# Substitutions in a minibinder against an Acetobacteraceae heat-shock protein

Target, a heat-shock protein from Acetobacteraceae (possibly one domain): MAAGGDEDRDWQRLDKWLWCARVAKTRAECSRLVARGAVRLNRQPVDKPHARIRPGDVMTLALGGPERGTVKVWRVLSLALRRGPAPEARALYEDLTRPASAEAAPPQVPPQAPPAEP

Starting minibinder, 81 residues: HLSYEEYEEIANREFGEPYPYDRRELIRLLERMGFSRRELERMSMNELEDLAFDYDPEAFDEFVEEVPRRWYEEVVRPRLQ

In silico complex, binder last:
Amino acid sequence: MAAGGDEDRDWQRLDKWLWCARVAKTRAECSRLVARGAVRLNRQPVDKPHARIRPGDVMTLALGGPERGTVKVWRVLSLALRRGPAPEARALYEDLTRPASAEAAPPQVPPQAPPAEP
Amino acid sequence: HLSYEEYEEIANREFGEPYPYDRRELIRLLERMGFSRRELERMSMNELEDLAFDYDPEAFDEFVEEVPRRWYEEVVRPRLQ
Repeated sequence: MAAGGDEDRDWQRLDKWLWCARVAKTRAECSRLVARGAVRLNRQPVDKPHARIRPGDVMTLALGGPERGTVKVWRVLSLALRRGPAPEARALYEDLTRPASAEAAPPQVPPQAPPAEP
Repeated sequence: HLSYEEYEEIANREFGEPYPYDRRELIRLLERMGFSRRELERMSMNELEDLAFDYDPEAFDEFVEEVPRRWYEEVVRPRLQ
């Protein structure tokens, strides 16, 4: 039992949460994503990796670069205790990204994010 | 060869979590970065992690990446035949 003085905070740093959600392999990569403007939080652009997020926040992630990027919309369900395996990471958020209206055959361009997550 | 993430997933599946760094290991890392142990012992685990990452993000990421790799080499691999 880690008694490291974790207070009952209702917030977590954006860069840590993204890393725990497995948006990128390292926390530094997640920090750079935020600093480059890849993230909006509650419709507002965010460029501070230490920005505070809370359960219920909605974030927009622009992944995969400016021309071919995929946009994901996630609602934060919980703060992360640790960077765990992929199923634990998927439990941190609800994917609100709207599927394309055309529900014909497979999507033309697959997501640029790692295939282990939506 | 397994990727870092694959080592981490094996560790979580087989043992419930990778060999976790604990508070003492994180404080030792921060001492090597030059911080005072007395001040560090007053901080929460979240504060220690954020401090280490803010001071030297590459050193923090290397420290974290080593945990599942060391665990795999020391615990899992000897048990596989």

All structures and binding outcomes here were computed, and none was measured experimentally.

The target site was largely basic, combining helical residues (K16, W19, R27, A28, S31) with loops carrying R13, R22, K25, T26 and R82 to P85. Binder helix 4 paired E49, D50 and D54 with target K16, R27 and R13, respectively, and rested F53 against target R27, A28 and S31. Helix 5 met target W19 and T26 to A28, while helices 1 and 2 reached the target's R82 loop.

Each round modified the baseline, meaning the best design so far.

## Round 1: G16K+E66R+P68S

Predicted affinity rose with G16K+E66R+P68S, which became the baseline. The binder's new K16, in helix 2, only grazed target R82, and helix 5 positions 66 and 68 had no stable contact before or after. Elsewhere, binder S44 gained a hydrogen bond to target D6, and binder F60 settled against target W19, so the benefit may have been indirect.

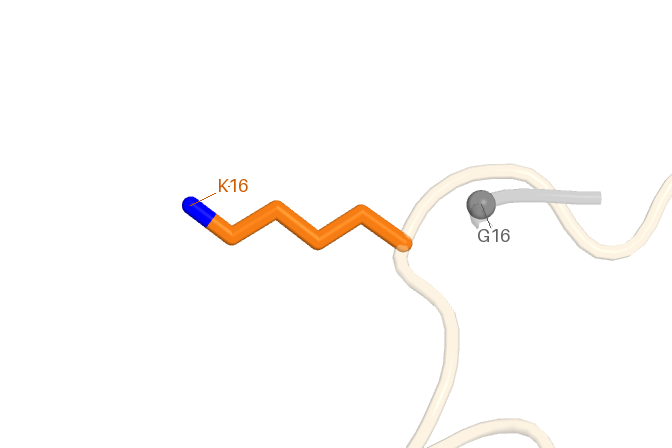
G16K, with the old side chain gray and the new one orange; target residues, blue in close-ups, are too distant to appear. The close-ups each come from a single predicted structure, whose polar contacts are dashed; a bond that most other predictions lack is treated as absent in the text.

## Round 2: E9A+K16Q+D61I

With E9A+K16Q+D61I, predicted affinity fell sharply. No reliable complex emerged. Binder E9 and K16 had offered little contact, but D61 in helix 5 had hydrogen-bonded to the backbone of target R27 and A28. Isoleucine's side chain cannot do that, making D61I the likeliest cause.

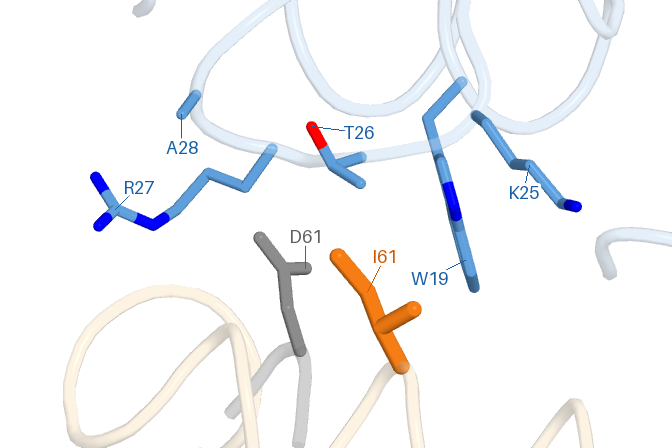
D61I beside target W19, K25, T26, R27 and A28.

## Round 3: N12H+D22Y+V64Q

N12H+D22Y+V64Q outperformed the baseline in silico and was kept. Position 12 in binder helix 1 retained target P85 but left P87. Binder position 64 stayed against target W19, and binder position 22 still lacked a steady partner. The pose shifted, adding a hydrogen bond from binder N46 to target Q12 and a salt bridge from binder D50 to target R9, which may explain the gain.

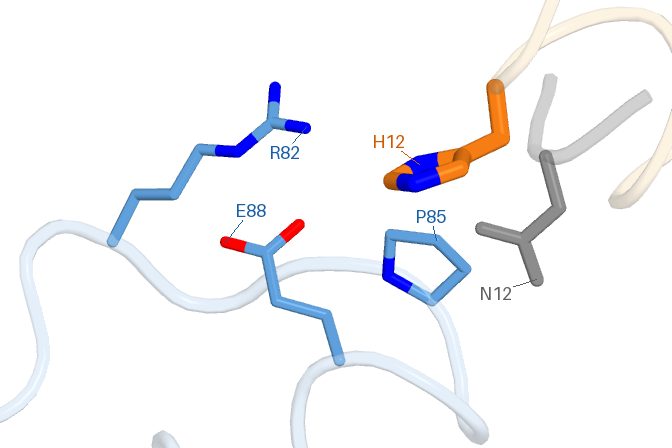
N12H near target R82, P85 and E88, with the old binder overlaid on the new pose.

## Round 4: F15P+P18Y+S68H

F15P+P18Y+S68H increased predicted affinity and was carried forward. None of the new residues, in helices 2 and 5, held a steady target contact. The binder shifted, however, bringing its Y4, H12 and Y19 against target K25, G84 and R82, respectively. Moving a proline may have reshaped helix 2, though no substitution was tested alone.

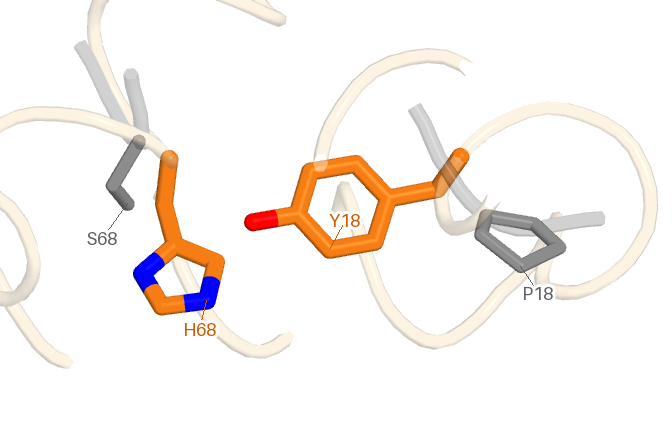
P18Y and S68H, with the old binder overlaid on the new pose and no target residue within range.

## Round 5: Y19E+F53Q+Q64Y

Y19E+F53Q+Q64Y was expected to reduce affinity greatly. Binder Q53 kept target R27 and hydrogen-bonded to S31, but lost the phenyl ring's contact with A28. Binder E19 only brushed target R82, where tyrosine had packed. Although binder Y64 reached target R83 as well as W19, losing two aromatic contacts probably outweighed that.

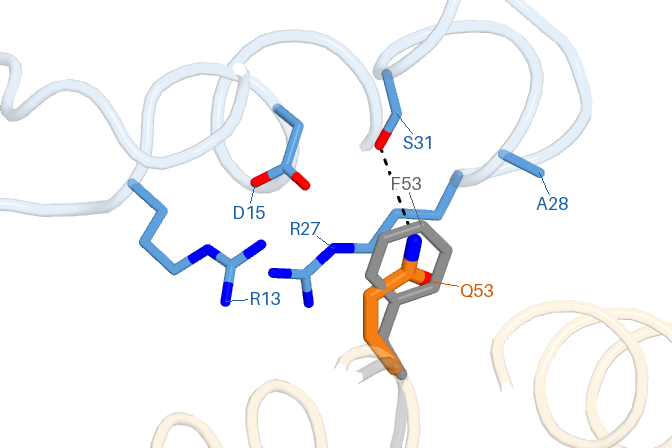
F53Q among target R13, D15, R27, A28 and S31.

## Round 6: Y22L+D50S+E65Q

Y22L+D50S+E65Q brought a large decrease in predicted affinity. Binder D50 had formed salt bridges with target R9 and R27 and lain against R13, whereas neutral serine scarcely reached R27. Binder Y22 and E65 had been marginal contacts, so the missing charge at 50 seemed the main cost.

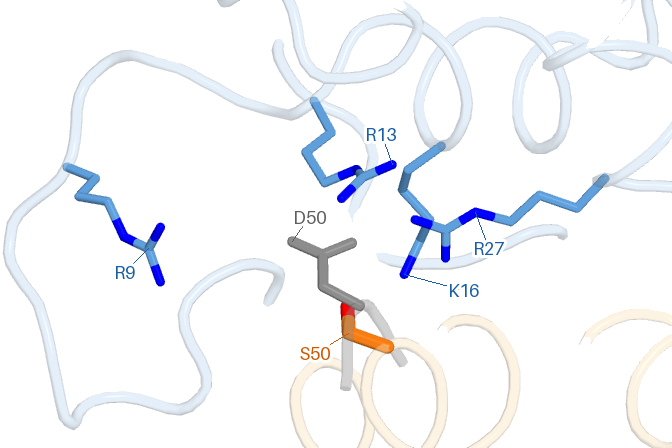
D50S with target R9, R13, K16 and R27.

## Round 7: E8K+D54Q+F60Y

For E8K+D54Q+F60Y, predicted affinity fell steeply. Salt bridges from binder E8 to target R22 and from binder D54 to target R13 both disappeared. Binder Y60 hydrogen-bonded to target R27 but gave up W19, and the pose moved, undoing the packing gained in round 4. Removing acids from beside arginines plausibly contributed.

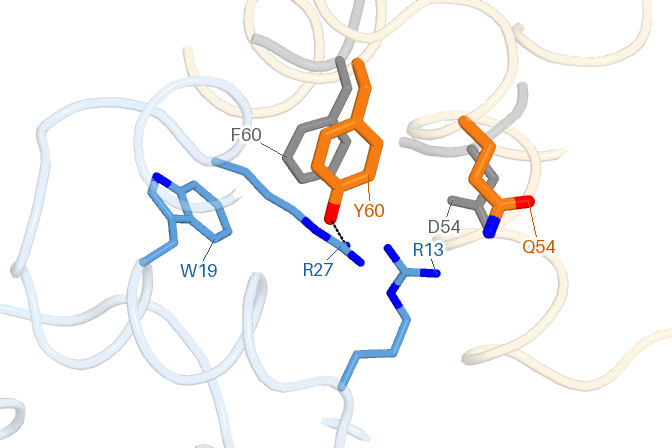
F60Y and D54Q alongside target R13, W19 and R27.

## Round 8: H12D+Y19W+R66E

H12D+Y19W+R66E left predicted affinity about level, and the baseline stayed. Binder D12 kept target P85 but lost G84, while the binder's larger W19 covered target R83 as well as R82. Binder position 66 remained out of contact. Small gains and losses may have cancelled.

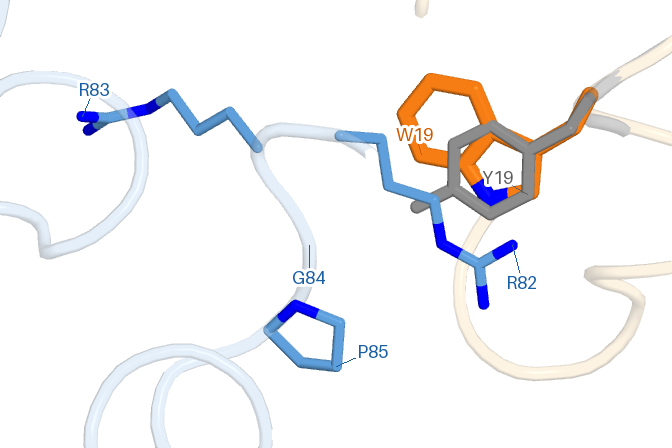
Y19W next to target R82, R83, G84 and P85.

## Round 9: S44Y+D50R+F53E

S44Y+D50R+F53E underperformed badly in silico. The binder could not be placed with confidence. Its loop residue S44 had hydrogen-bonded to target E7. In the earlier pose, D50R would put a positive charge among target arginines, and F53E would remove the ring lying on target R27 and A28. Either could have been disruptive.

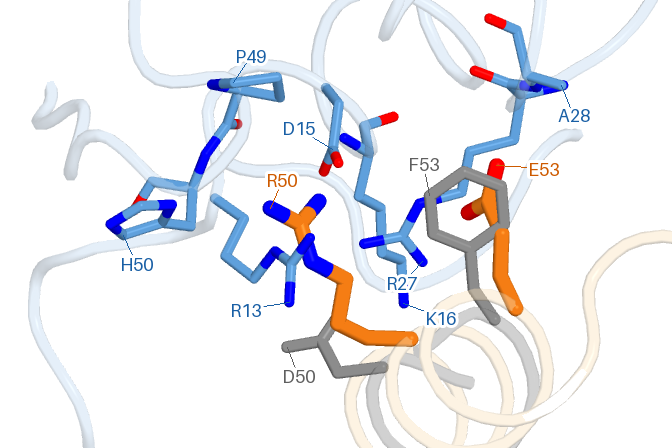
D50R and F53E overlaid on the earlier pose, near target R13, K16, R27 and A28.

## Round 10: Y19R+M45L+Q64V

Predicted affinity decreased with Y19R+M45L+Q64V. Binder R19 lost the tyrosine's packing against target R82, perhaps through charge repulsion, and binder D50 lost its bridge to target R9. The other changes looked milder: binder L45 still skimmed target L81, and binder V64 still met target W19.

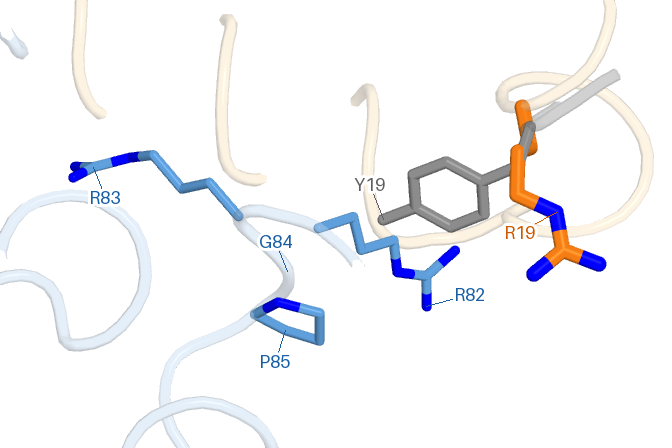
Y19R with the target loop from R82 to P85.

## Round 11: Y4D+S44T+E65H

After Y4D+S44T+E65H, predicted affinity was essentially unchanged, and the variant was not kept. Binder T44, which shares serine's hydroxyl, preserved the hydrogen bond to target E7 and added contact with D6. Y4D removed packing against target K25, but a new salt bridge from binder E5 to that lysine may have compensated. E65H cost only a glancing contact.

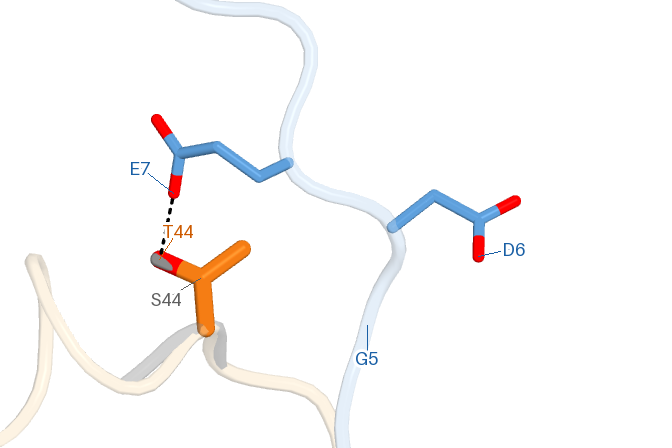
S44T beside target G5, D6 and E7.

## Round 12: M45E+F53M+D61T

M45E+F53M+D61T was expected to reduce affinity substantially. Binder M53 touched target R27 but no longer A28 or S31, suggesting that a flexible chain covered this patch less well than a ring. Binder T61 stayed against target T26 without aspartate's backbone hydrogen bonds. Binder E45 found no partner, and its neighbours S44 and N46 let go of target E7.

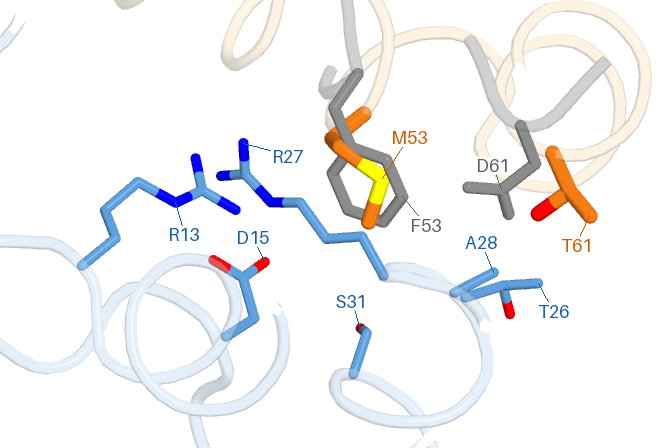
F53M and D61T near target T26, R27, A28 and S31.

## Round 13: E8Q+N46D+F53V

Predicted affinity fell far below the baseline with E8Q+N46D+F53V. The pose was uncertain, leaving only the old contacts as clues. Binder N46 had hydrogen-bonded to target Q12 and K16 while touching E7, which might repel an aspartate. E8Q also removed the charge paired with target R22, and F53V shrank a broad packing surface.

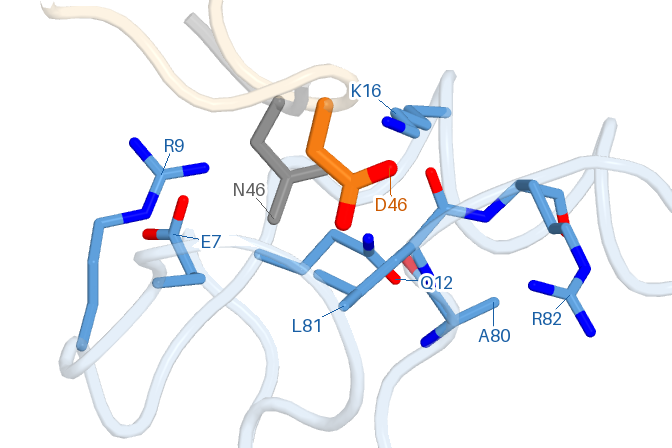
N46D superimposed on the earlier pose, near target E7, R9, Q12 and K16.

## Round 14: D50H+D61L+Q64M

In silico, D50H+D61L+Q64M underperformed by a wide margin. It yielded no trustworthy pose. The binder gave up both the aspartate bridging target R9 and R27 and the one bonding to the target backbone. Those losses probably mattered more than Q64M, since several side chains at 64 had managed to contact target W19.

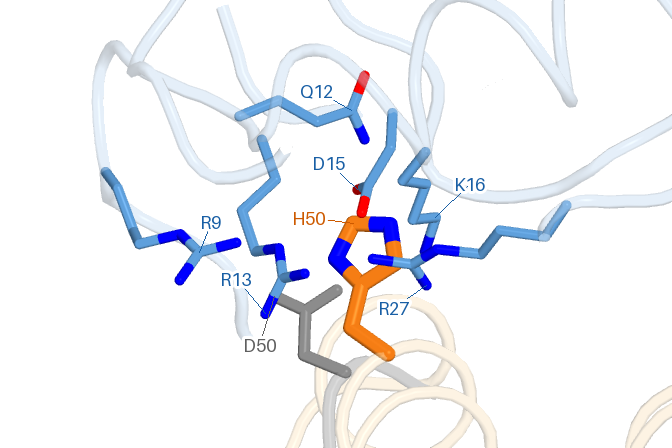
D50H placed on the earlier pose, among target R9, R13, K16 and R27.

## Round 15: Y19R+M45L+N46S

Y19R+M45L+N46S decreased predicted affinity. Binder R19 sat near the like charge of target R82, and binder L45 made no lasting contact. The shorter binder S46 kept the hydrogen bond to target K16 but lost Q12 and E7. Round 10 shared Y19R+M45L and also declined, so the cost of N46S itself remained unclear.

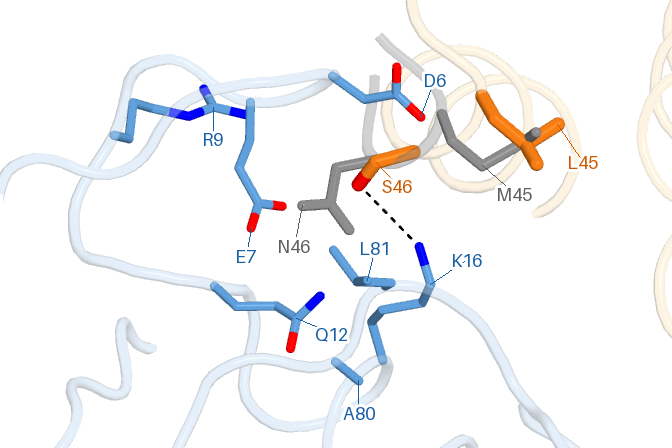
N46S and M45L with target E7, Q12, K16 and L81.

## Round 16: E49K+F53G+F60H

With E49K+F53G+F60H came a steep fall in predicted affinity. The complex could not be modelled reliably. E49K turned the salt-bridge partner of target K16 into a like charge, F53G removed a side chain and may have loosened helix 4, and F60H made the ring facing target W19 and R27 more polar. Any of them could have contributed.

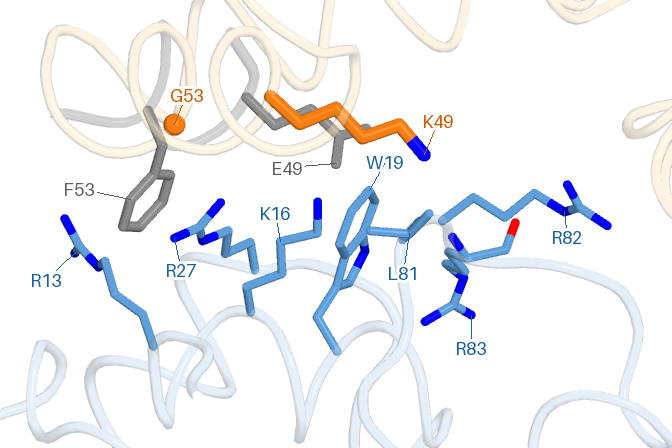
F53G and E49K mapped onto the earlier pose, near target K16, W19, R27 and R82.

## Round 17: F53M+D61P+Q64V

F53M+D61P+Q64V strongly underperformed in silico. No dependable binding arrangement was found. Proline cannot reproduce binder D61's hydrogen bonds to target R27 and A28, and it may have distorted helix 5. As in round 12, binder positions 53 and 61 changed together, so their effects could not be separated.

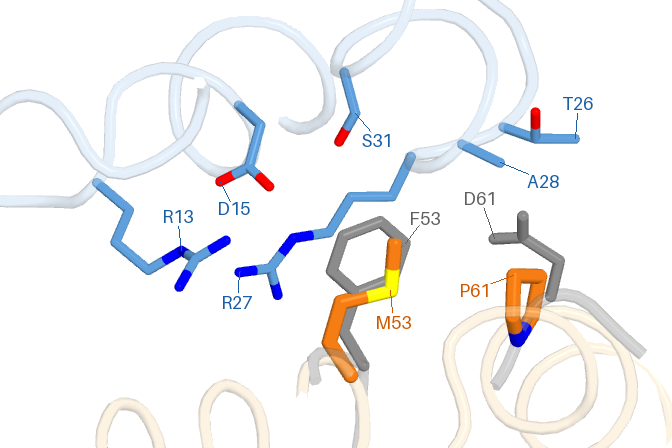
F53M and D61P beside target T26, R27, A28 and S31.

## The resulting design

The best design came from round 4, with predicted affinity far above the start. It carried N12H+F15P+G16K+P18Y+D22Y+V64Q+E66R+P68H.

Final sequence: HLSYEEYEEIAHREPKEYYPYYRRELIRLLERMGFSRRELERMSMNELEDLAFDYDPEAFDEFQERVHRRWYEEVVRPRLQ

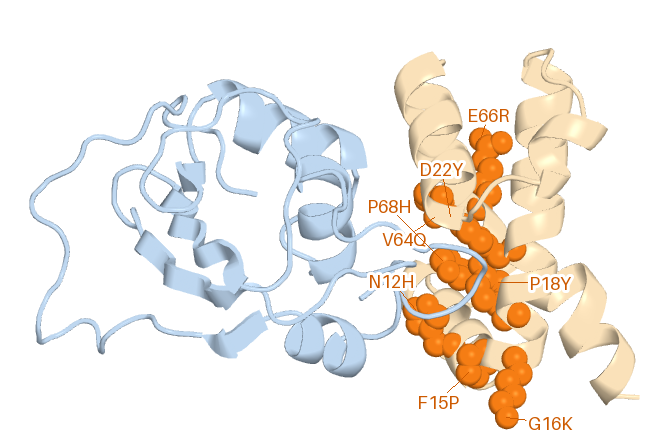
The whole final complex, with the target pale blue, the binder pale orange and side chains that differ from the start as orange spheres.

## What this target wants from a binder

The predictions favored acids facing the target's basic residues: binder E8 at target R22, E49 at target K16, D50 at target R9 and R27, and D54 at target R13. They also favored aspartate at 61, bonding to the backbone of target R27 and A28, and phenylalanine at 53, covering target R27, A28 and S31. Every variant replacing binder D50, F53 or D61 fared far worse, although each carried other substitutions too.

Around that core, the models preferred binder F60 against target W19 and R27, an aromatic residue at binder position 19 against target R82, and binder N46 bonding to target Q12 and K16. Serine or threonine at binder position 44 suited target E7.

The predicted gains came from changes at or beyond the interface's edge that left this core in place. The changes to avoid were neutralizing or reversing the core acids, placing arginine opposite target R82, and replacing the ring at binder position 53 with a smaller, flexible or polar side chain.